Target, an AlpA family transcriptional regulator: MALAFSPIATPTLLRLPGVCAQVGLSKSQIYRLIRAGDFPPPVRLGANSVAWPADQIGMWVHEKISAVRLV

Starting antibody Fv: VH: EVQLVESGGGLVQPGGSLRLSCAASGFTLDKYPLHWVRQAPGKGLEWVAYISKRYNHADYADSVKGRFTISADTSKNTAYLQMNSLRAEDTAVYYCARLGVSDDNYPGFQFEYWGQGTLVTVSS VL: DIQMTQSPSSLSASVGDRVTITCRASQDIDDLLAWYQQKPGKAPKLLIYSGSNLQSGVPSRFSGSGSGTDFTLTISSLQPEDFATYYCQQTTLIWTTFGQGTKVEIK

The two are predicted to dock like this:
Amino acid sequence: MALAFSPIATPTLLRLPGVCAQVGLSKSQIYRLIRAGDFPPPVRLGANSVAWPADQIGMWVHEKISAVRLV
Amino acid sequence: EVQLVESGGGLVQPGGSLRLSCAASGFTLDKYPLHWVRQAPGKGLEWVAYISKRYNHADYADSVKGRFTISADTSKNTAYLQMNSLRAEDTAVYYCARLGVSDDNYPGFQFEYWGQGTLVTVSS
Amino acid sequence: DIQMTQSPSSLSASVGDRVTITCRASQDIDDLLAWYQQKPGKAPKLLIYSGSNLQSGVPSRFSGSGSGTDFTLTISSLQPEDFATYYCQQTTLIWTTFGQGTKVEIK
């Protein structure tokens, strides 16, 4: 079940180091997941500048926590 | 096995419109992003656009932004490229392509899977 | 965008020759570079990823080297099936760029 968020929340953008810190994955692991469609792609800020909406990162973390099952 | 099959190419006048299709099999567009890459006759490769249905995200090369729209119908496992306001410089073979998956030590965004291409000719 | 410049634009070579193609990026891309082979009327085929890693099924006569801005594709002993056009691609970003290509022709 998706939780409702504020419809007028000010978006926050994370750069790759901040994304890595939040999700506990390396740059290489994040990019592999993006290629496989298992991680949000970044938004383009400029010619060689990218960032991730923090809410999408948070939702990804919540999805992963919810999907975990004990062996 | 992964397969990609383009269709919908043809001859169109400048200012016209055309819709390309990319039928995918061996993977789902629900999950995997799908890209379009084009090649003008006798020229090199140019990335055009991609779509991620899972994250509701699409982006375009500056050369086509505002004129082309990428979409996907996951029930048909098919991606589309709607091309409007076509110009002579849009004449190219259009390929759909998918990124390869490598182990965690190799993070690059390279295209392992390609379709056969469909030719779009824009001329008077 | 990151510009990719290949050199030479074309070359002529004989079977058995050692062939070297270079690619320069307009900025540091670490080792995030791929090489493709394309024959007329066919889609590109991935040869090398991450600068030096051979894609599955690609003959070992192909090798890649370099990092940062300068990269090299080498064919140690050219075979008849290697006459094709070769492209480099920066793979640092999902919206990517390719070099202009290097055509390898029979001498």
């Amino acid at each position: 079940m998706a939780l409702a968020f504020s419809p007028i929340a000010t978006p926050t953008l994370l750069r790759l180091p901040g994304v890595c810190a939040q999700v506990g994955l390396s740059k290489s692991q994040i990019y592999r997941l993006i290629r496989a469609g298992d991680f949000p792609p970044p938004v383009r800020l400029g010619a060689n500048s990218v960032a991730w909406p923090a809410d999408q990162i948070g939702m990804w973390v919540h999805e992963k926590i919810s999907a975990v099952r004990l062996v | 096995e992964v397969q990609l099959v383009e269709s919908g190419g043809g001859l169109v006048q400048p200012g016209g419109s055309l819709r390309l299709s990319c039928a995918a099999s061996g993977f789902t567009l629900d999950k995997y992003p799908l890209h379009w890459v084009r090649q003008a006759p006798g020229k090199g490769l140019e990335w055009v656009a991609y779509i991620s249905k899972r994250y509701n995200h699409a982006d375009y090369a500056d050369s086509v932004k505002g004129r082309f729209t990428i979409s996907a119908d996951t029930s048909k496992n098919t991606a589309y490229l709607q091309m409007n306001s076509l110009r002579a410089e849009d004449t190219a073979v259009y390929y759909c392509a998918r990124l390869g998956v490598s182990d965690d030590n190799y993070p690059g965004f390279q295209f392992e899977y390609w379709g056969q291409g469909t030719l779009v000719t824009v001329s008077s | 965008d990151i510009q990719m410049t290949q050199s030479p634009s074309s070359l002529s070579a004989s079977v058995g020759d050692r062939v070297t193609i270079t690619c320069r990026a307009s900025q540091d891309i670490d080792d995030l570079l791929a090489w493709y082979q394309q024959k007329p009327g066919k889609a590109p085929k991935l040869l090398i990823y991450s600068g030096s890693n051979l894609q599955s099924g690609v003959p070992s006569r192909f090798s890649g080297s370099g990092s940062g801005t300068d990269f090299t594709l080498t064919i140690s002993s050219l075979q008849p099936e290697d006459f094709a056009t070769y492209y480099c691609q920066q793979t640092t970003l999902i919206w990517t760029t390719f070099g202009q290509g290097t055509k390898v022709e029979i001498k």

Residues are numbered sequentially along each chain, not by an antibody scheme. Every structure here is a model, and every binding outcome is a prediction drawn from it rather than a measurement.

The site covers a target helix carrying Tyr31, Arg32 and Arg35, the following loop from Gly37 to Pro42, and the strand residues Arg44 and Val50. In the starting design, CDR-H3 lies against the helix, CDR-H1 and CDR-H2 meet the loop, and light Trp95 rests on target Pro42, Arg44 and Val50.

## Variant 1

The heavy chain gets arginine in place of Tyr32, asparagine in place of Tyr50 and tryptophan in place of Tyr106. Computed binding stays about level with the start, which is kept.

Heavy Arg32 only grazes target Ala36, heavy Asn50 loses the tyrosine's contact with target Pro41, and heavy Trp106 drops a backbone hydrogen bond to target Arg35. Heavy Lys31 also lets go of target Gly37 and Asp38, while heavy Pro33 picks up Gly37. The contacts do not explain why these losses cost so little.

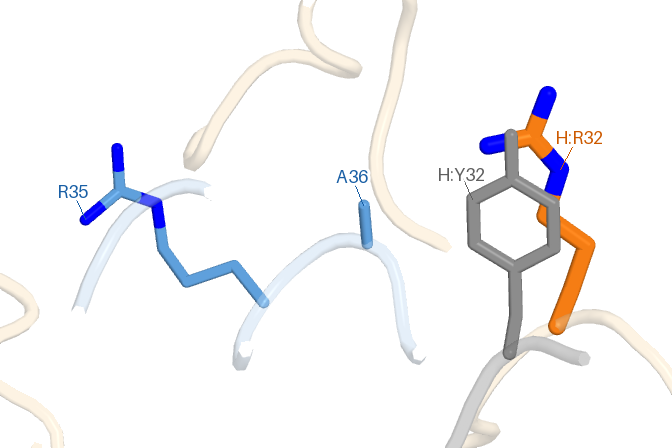
Arginine in place of heavy Tyr32 near target Arg35 and Ala36, with the old side chain gray, the new one orange and the target blue. Only one of the repeated predictions is pictured each time, with dashes for its possible hydrogen bonds; the discussion ignores those that don't recur across predictions.

## Variant 2

With threonine in place of heavy Gly100 and histidine in place of heavy Asp104, predicted affinity is essentially unchanged, and neither is kept.

Heavy position 100 bonds to target Arg35 through its backbone, which threonine can still do. The histidine touches target Arg32 more lightly than the aspartate did, and heavy Tyr55 gains a hydrogen bond to the backbone of target Asp38.

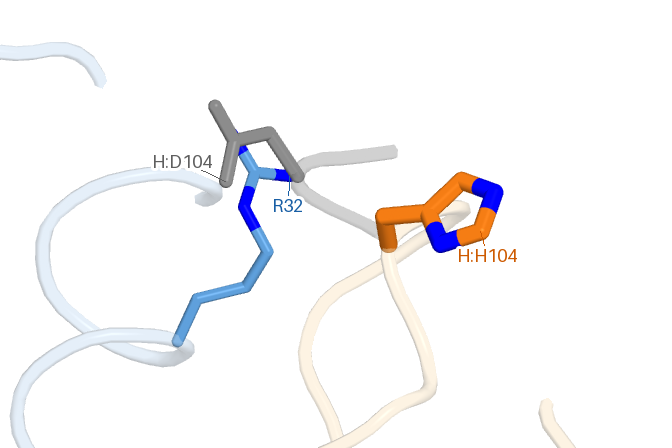
Histidine in place of heavy Asp104 by target Arg32, with the old binder laid onto the new pose.

## Variant 3

This variant has lysine in place of Arg54, aspartate in place of Ser102 and tyrosine in place of Asp104, all in the heavy chain. Computed binding goes down.

The complex cannot be modelled reliably, so the new contacts are unknown. Heavy Arg54 had bonded to the backbone of target Gly37 and formed salt bridges with target Asp38 and Glu63, while heavy Asp104 lay against target Arg32. No single mutation can be blamed.

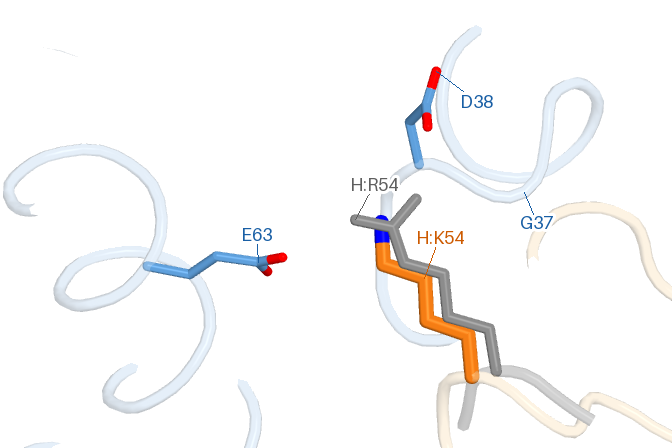
Lysine in place of heavy Arg54, with target Gly37, Asp38 and Glu63.

## Variant 4

Threonine in place of heavy Tyr32, proline in place of heavy Ser102 and methionine in place of light Trp95 come together. Predicted affinity falls.

The antibody's placement is uncertain. Methionine lacks the flat ring that covered target Pro42, Arg44 and Val50, a plausible cost. Proline could also constrain CDR-H3, and the tyrosine that met target Ala36 is gone.

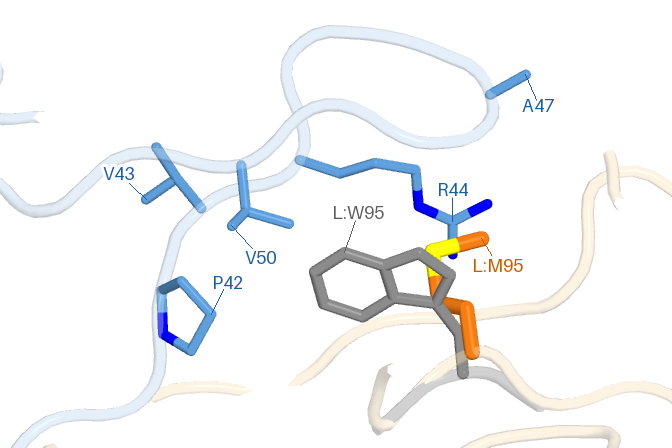
Methionine in place of light Trp95, laid onto the earlier pose by target Pro42, Arg44 and Val50.

## Variant 5

The mutations are threonine in place of heavy Asn105 and phenylalanine in place of light Trp95. Predicted affinity rises, making this the best design so far.

The threonine brushes target Arg32, where asparagine had no lasting contact. Phenylalanine keeps an aromatic face on target Arg44 and Val50 but gives up Pro42, and heavy Ser52 settles against target Pro41. Either mutation could account for the gain, and both carry forward.

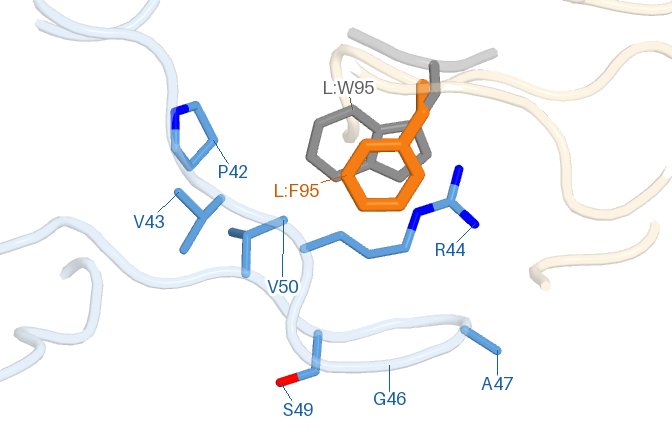
Phenylalanine in place of light Trp95, with target Pro42, Arg44 and Val50.

## Variant 6

Tyrosine in place of heavy Lys31 and aspartate in place of light Leu32 leave computed binding about where it was. Neither is adopted.

Removing the lysine costs a salt bridge to target Asp38 and close contact with Gly37. Light Asp32, however, pairs with target Lys27, which leucine hardly reached, and the backbone of heavy Asp103 bonds to target Arg35. The gains may offset the losses.

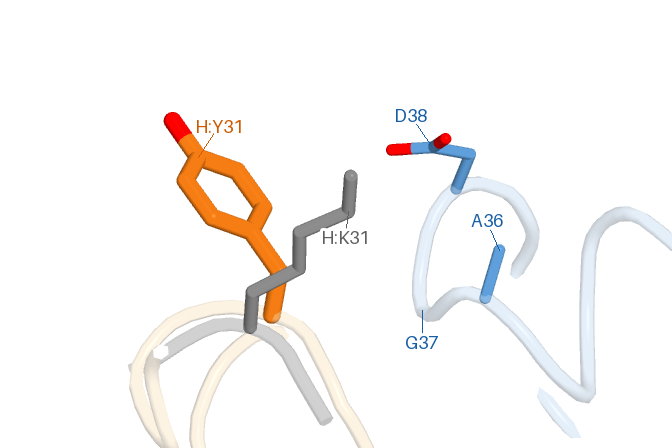
Tyrosine in place of heavy Lys31, with target Ala36, Gly37 and Asp38.

## Variant 7

CDR-H2 takes lysine in place of heavy Arg54 and arginine in place of heavy Tyr55. Computed binding goes down sharply.

No dependable bound structure emerges. The tyrosine had lain along target Asp38, Phe39, Pro40 and Pro41 and bonded to the Phe39 backbone. Aromatic rings stack well on prolines, so a flexible, charged arginine is probably a poor substitute, though the lysine may contribute too.

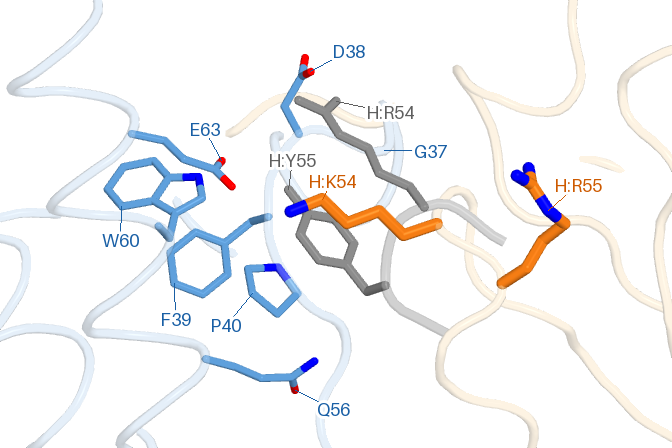
Arginine in place of heavy Tyr55 and lysine in place of heavy Arg54, laid onto the earlier pose by target Asp38, Phe39, Pro40 and Glu63.

## Variant 8

With aspartate in place of heavy Tyr55 and threonine in place of light Ile94, predicted affinity falls steeply.

The model is again too uncertain to give contacts. Light Ile94 had only skimmed target Ile34 and Pro41, so suspicion falls mainly on the aspartate, which removes the ring and would put negative charge near target Asp38.

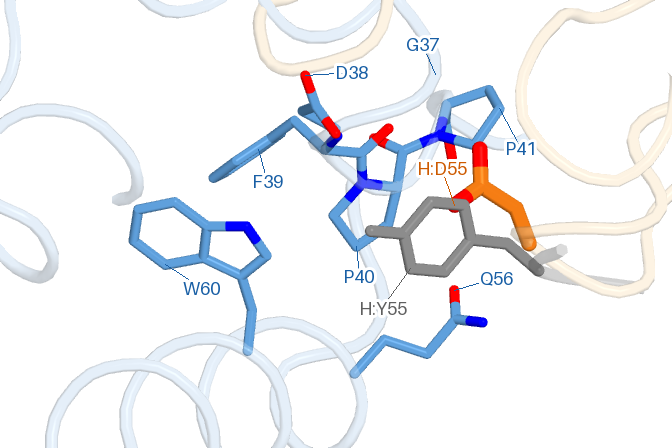
Aspartate in place of heavy Tyr55, laid onto the earlier pose by target Asp38 through Pro41.

## Variant 9

This variant has serine in place of heavy His57, tyrosine in place of heavy Leu99 and tryptophan back in place of light Phe95. Computed binding goes up, and all three enter the best design so far.

Like the leucine, heavy Tyr99 lies against target Arg35, but its ring may suit the flat, charged guanidinium group better. Light Trp95 retains target Arg44 and Val50, and light Ile94 now meets target Pro42. Serine gives up the histidine's hydrogen bonds to target Pro41 and Gln56, and heavy Tyr50 and Ser52 ease off that proline. These mixed changes do not clearly explain the gain.

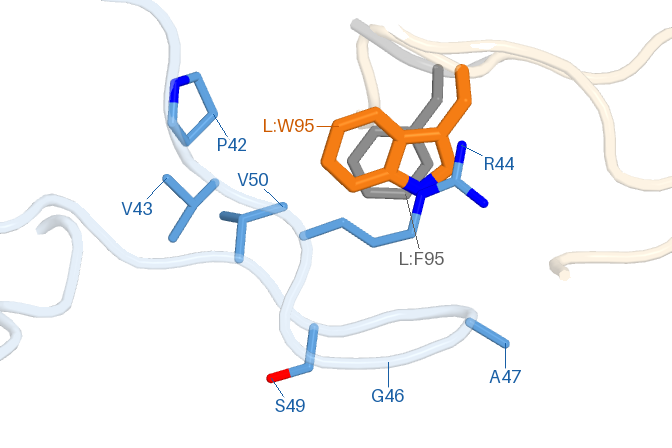
Tryptophan in place of light Phe95, with target Pro42, Arg44 and Val50.

## Variant 10

Glutamate goes in place of both heavy Gln110 and light Gln27. Predicted affinity holds steady, so variant 9 stands.

Light Glu27 can still accept a hydrogen bond from target Asn48, though it sits less snugly. Heavy position 110 loses only a faint touch on target Arg35, and heavy Tyr50 regains target Pro41. Neither new charge forms a salt bridge.

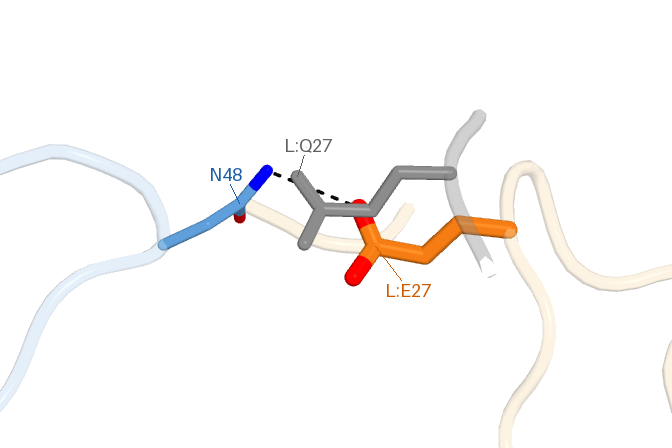
Glutamate in place of light Gln27, beside target Asn48.

## Variant 11

The mutations are phenylalanine in place of heavy Gly100, tyrosine in place of heavy Phe109 and glutamate in place of light Trp95. Computed binding goes down a long way.

With no trustworthy model, only the old contacts offer clues. Heavy Phe109 nestled among target Tyr31, Ile34 and Arg35, where an added hydroxyl may not fit. Glutamate could in principle pair with target Arg44, but offers little to cover the nonpolar Val50. Bulk at heavy position 100 may also matter.

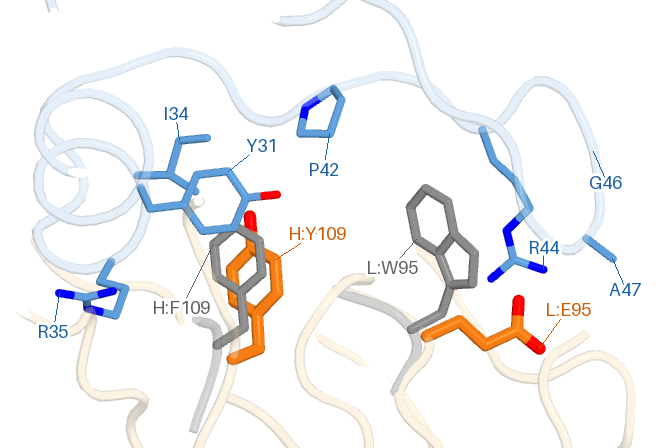
Tyrosine in place of heavy Phe109 and glutamate in place of light Trp95, laid onto the earlier pose by target Tyr31, Ile34, Arg35 and Arg44.

## Variant 12

The heavy chain takes isoleucine in place of Tyr55, phenylalanine in place of Tyr99 and methionine in place of Phe109. Predicted affinity falls by a large margin.

The bound arrangement is unresolved. Rings are withdrawn from both the target's Asp38 to Pro41 loop and its helix at Tyr31, Ile34 and Arg35. That seems a likelier cause than the hydroxyl lost at heavy position 99, though nothing separates them.

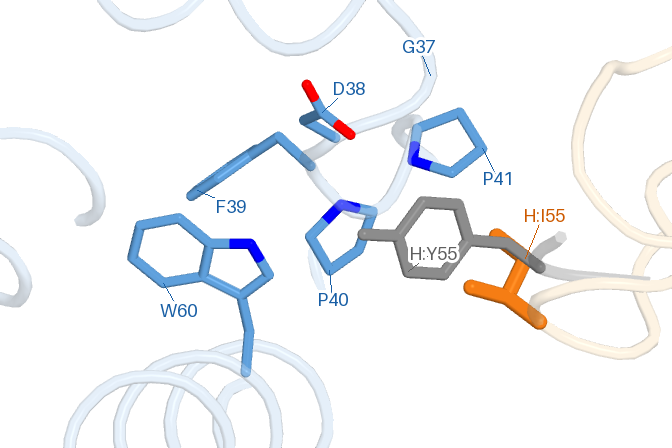
Isoleucine in place of heavy Tyr55, with target Gly37 through Pro41 and Trp60.

## Variant 13

With leucine in place of heavy Tyr99, aspartate in place of heavy Thr105 and serine in place of heavy Pro107, computed binding goes down.

Leucine still reaches target Arg35, but the other two positions disengage. The threonine's backbone had bonded to target Ser28, and the proline had rested on target Lys27, Ser28 and Tyr31. Losing this end of the helix with nothing in exchange is a likely cause.

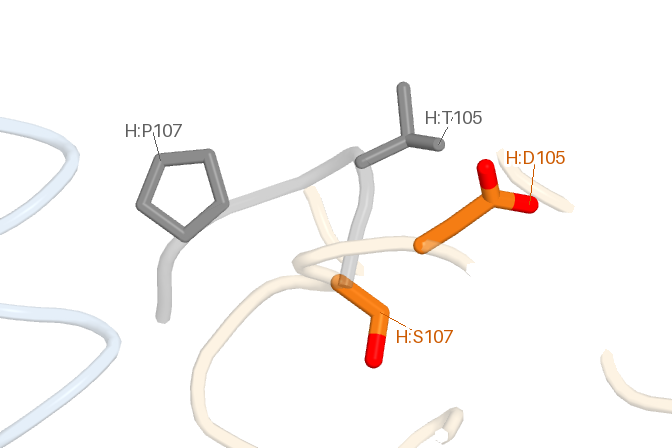
Serine in place of heavy Pro107 and aspartate in place of heavy Thr105, with the old binder laid onto the new pose and no target residue near enough to draw.

## Variant 14

Here the heavy chain has phenylalanine in place of Tyr55, arginine in place of Gly100 and threonine in place of Val101. Predicted affinity hardly moves, and variant 9 remains the best design so far.

Phenylalanine covers target Asp38 through Pro41 without the hydrogen bond to Phe39, suggesting that the ring matters more than the hydroxyl. Heavy Arg100 preserves the backbone bond to target Arg35, while heavy Thr101 keeps target Arg35 but loses Ala36.

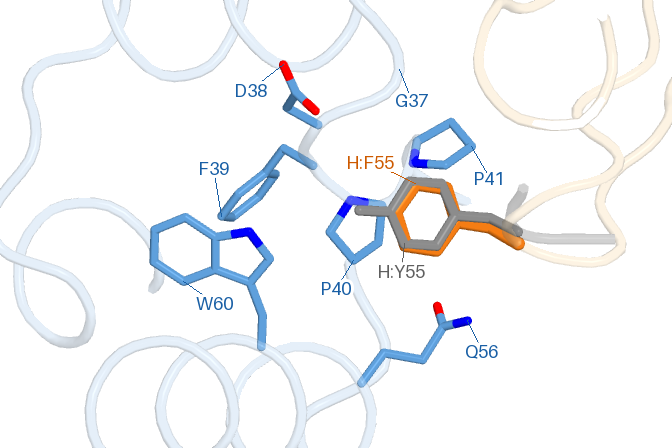
Phenylalanine in place of heavy Tyr55, along target Gly37 through Pro41.

## Variant 15

CDR-H3 receives arginine in place of heavy Gly100, phenylalanine in place of heavy Tyr106 and threonine in place of heavy Pro107. Predicted affinity rises sharply, and this becomes the best design so far.

Where the tyrosine only grazed the helix, heavy Phe106 lies across target Ser28, Tyr31, Arg32 and Arg35. Threonine trades the proline's packing for a hydrogen bond to target Arg35. Heavy Pro33, Tyr50 and Tyr55 gain contacts with target Gly37, Pro41 and Gln56 respectively, while light Ile94 leaves target Pro42.

Heavy Arg100 keeps the same backbone bond and came without benefit in variant 14, which points toward the other two mutations. Removing the proline may let the neighbouring ring settle onto the helix.

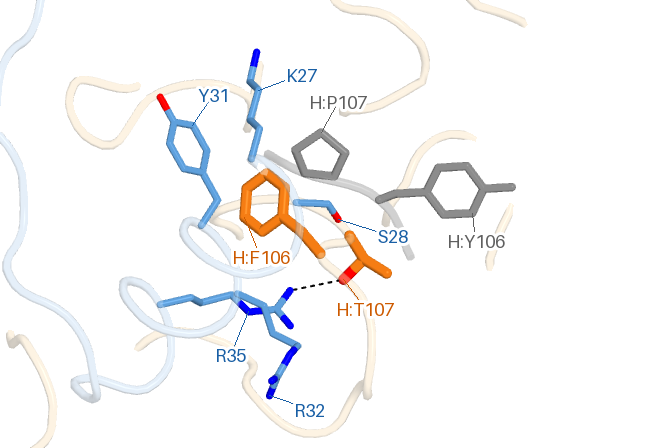
Phenylalanine in place of heavy Tyr106 and threonine in place of heavy Pro107, with target Ser28, Tyr31, Arg32 and Arg35.

## Variant 16

Aspartate in place of heavy Ser52 is paired with serine in place of heavy Asp103. Computed binding goes down.

Heavy position 103 stays on the fringe of target Arg32 and Arg35. Heavy Asp52 presses closer to target Pro41 than serine did, but heavy Tyr50 loses that proline, heavy Tyr55 its bond to target Phe39, and heavy Lys31 its contact with target Gly37. The larger, charged residue may unsettle its neighbours.

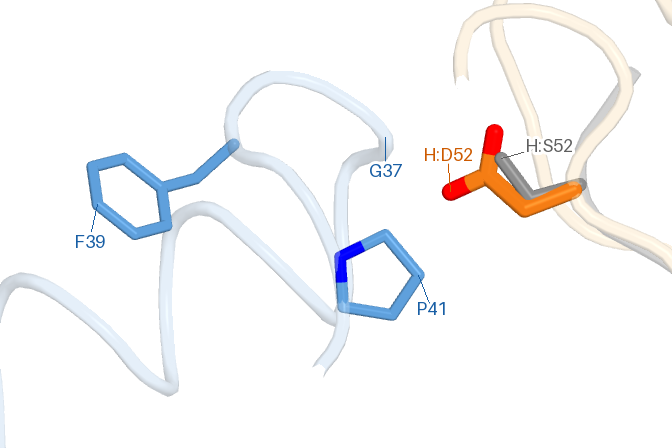
Aspartate in place of heavy Ser52, with target Gly37, Phe39 and Pro41.

## Variant 17

With phenylalanine in place of heavy Tyr55, threonine in place of heavy Val101 and tyrosine in place of heavy Gln110, predicted affinity falls.

The phenylalanine loses the bond to target Phe39 but stays on the loop and reaches target Trp60. The other two positions keep their contacts, and light Ile94 regains target Pro42, so the interface offers little explanation. The first two mutations were tolerated in variant 14, which suggests heavy Tyr110 or the changed CDR-H3 background.

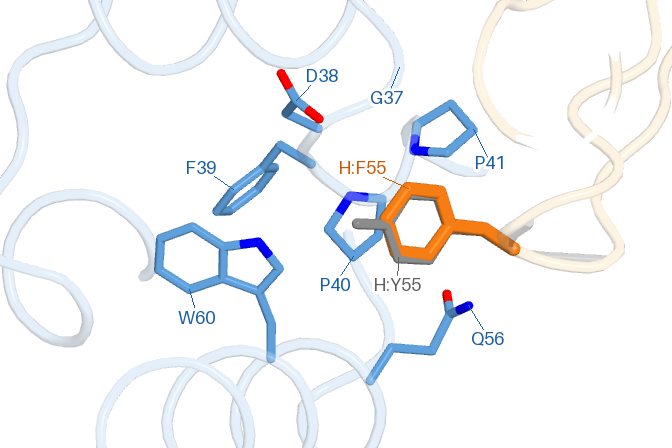
Phenylalanine in place of heavy Tyr55, with target Phe39, Pro40, Pro41, Gln56 and Trp60.

## Variant 18

This variant carries lysine in place of heavy Arg54, phenylalanine in place of heavy Tyr55 and serine in place of light Asp30. Computed binding is about the same, and none is kept.

Lysine loses the arginine's salt bridges to target Asp38 and Glu63 and its bond to Gly37, so these appear dispensable here. Phenylalanine again covers the loop without bonding to target Phe39. Light position 30 has no stable contact before or after.

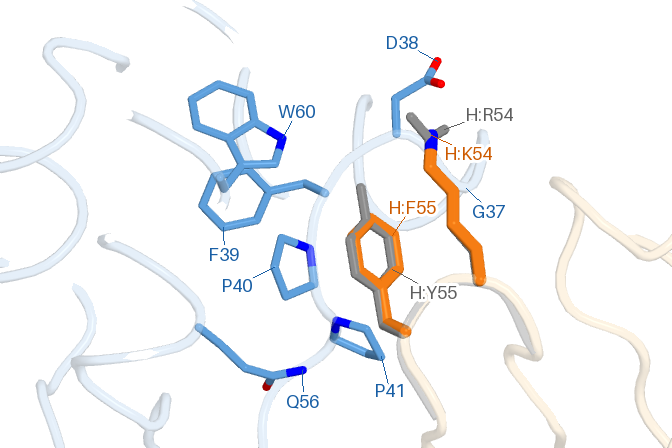
Phenylalanine in place of heavy Tyr55 and lysine in place of heavy Arg54, with target Gly37 through Pro41 and Gln56.

## The final design

Variant 15 is the best overall: VH: EVQLVESGGGLVQPGGSLRLSCAASGFTLDKYPLHWVRQAPGKGLEWVAYISKRYNSADYADSVKGRFTISADTSKNTAYLQMNSLRAEDTAVYYCARYRVSDDTFTGFQFEYWGQGTLVTVSS VL: DIQMTQSPSSLSASVGDRVTITCRASQDIDDLLAWYQQKPGKAPKLLIYSGSNLQSGVPSRFSGSGSGTDFTLTISSLQPEDFATYYCQQTTLIWTTFGQGTKVEIK

Its heavy chain has serine in place of His57, tyrosine in place of Leu99, arginine in place of Gly100, threonine in place of Asn105, phenylalanine in place of Tyr106 and threonine in place of Pro107. The light chain ends as it began. Predicted affinity is far above the start, and the interface is modelled with moderate confidence.

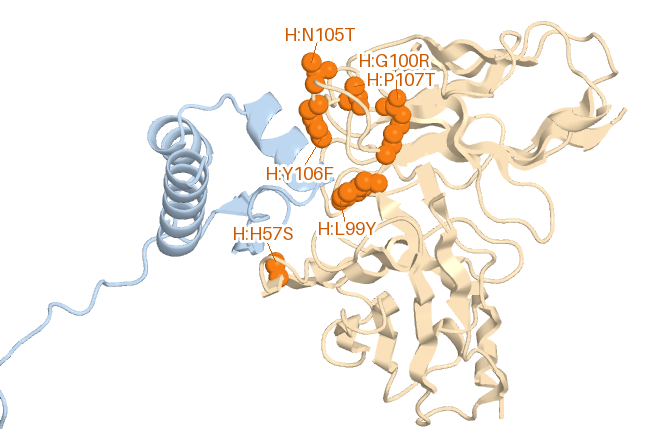
The final complex, with the target pale blue, the antibody pale orange and side chains that differ from the start as orange spheres.

## What this target wants

On the helix, the predictions favor surrounding target Arg35 with rings and hydrogen bonds. Heavy Tyr99, Phe106 and Phe109 supply the rings, and both phenylalanines also meet target Tyr31. Heavy Thr107 and the backbones of heavy Arg100, Thr105 and Gly108 supply the bonds.

They also favor tyrosine or phenylalanine at heavy position 55, against the target's proline-rich loop, and tryptophan or phenylalanine at light position 95, over target Arg44 and Val50. The salt bridges from heavy Lys31 and Arg54 look more negotiable, while that from heavy Asp59 to target Arg44 is untested.

The main thing to avoid is a charged or aliphatic replacement for the ring at heavy 55, heavy 109 or light 95, since computed binding goes down in every variant with one. Tyrosine at heavy 109 and aspartate at heavy 52 are also suspect. Because the mutations all come in groups, each of these preferences remains an inference.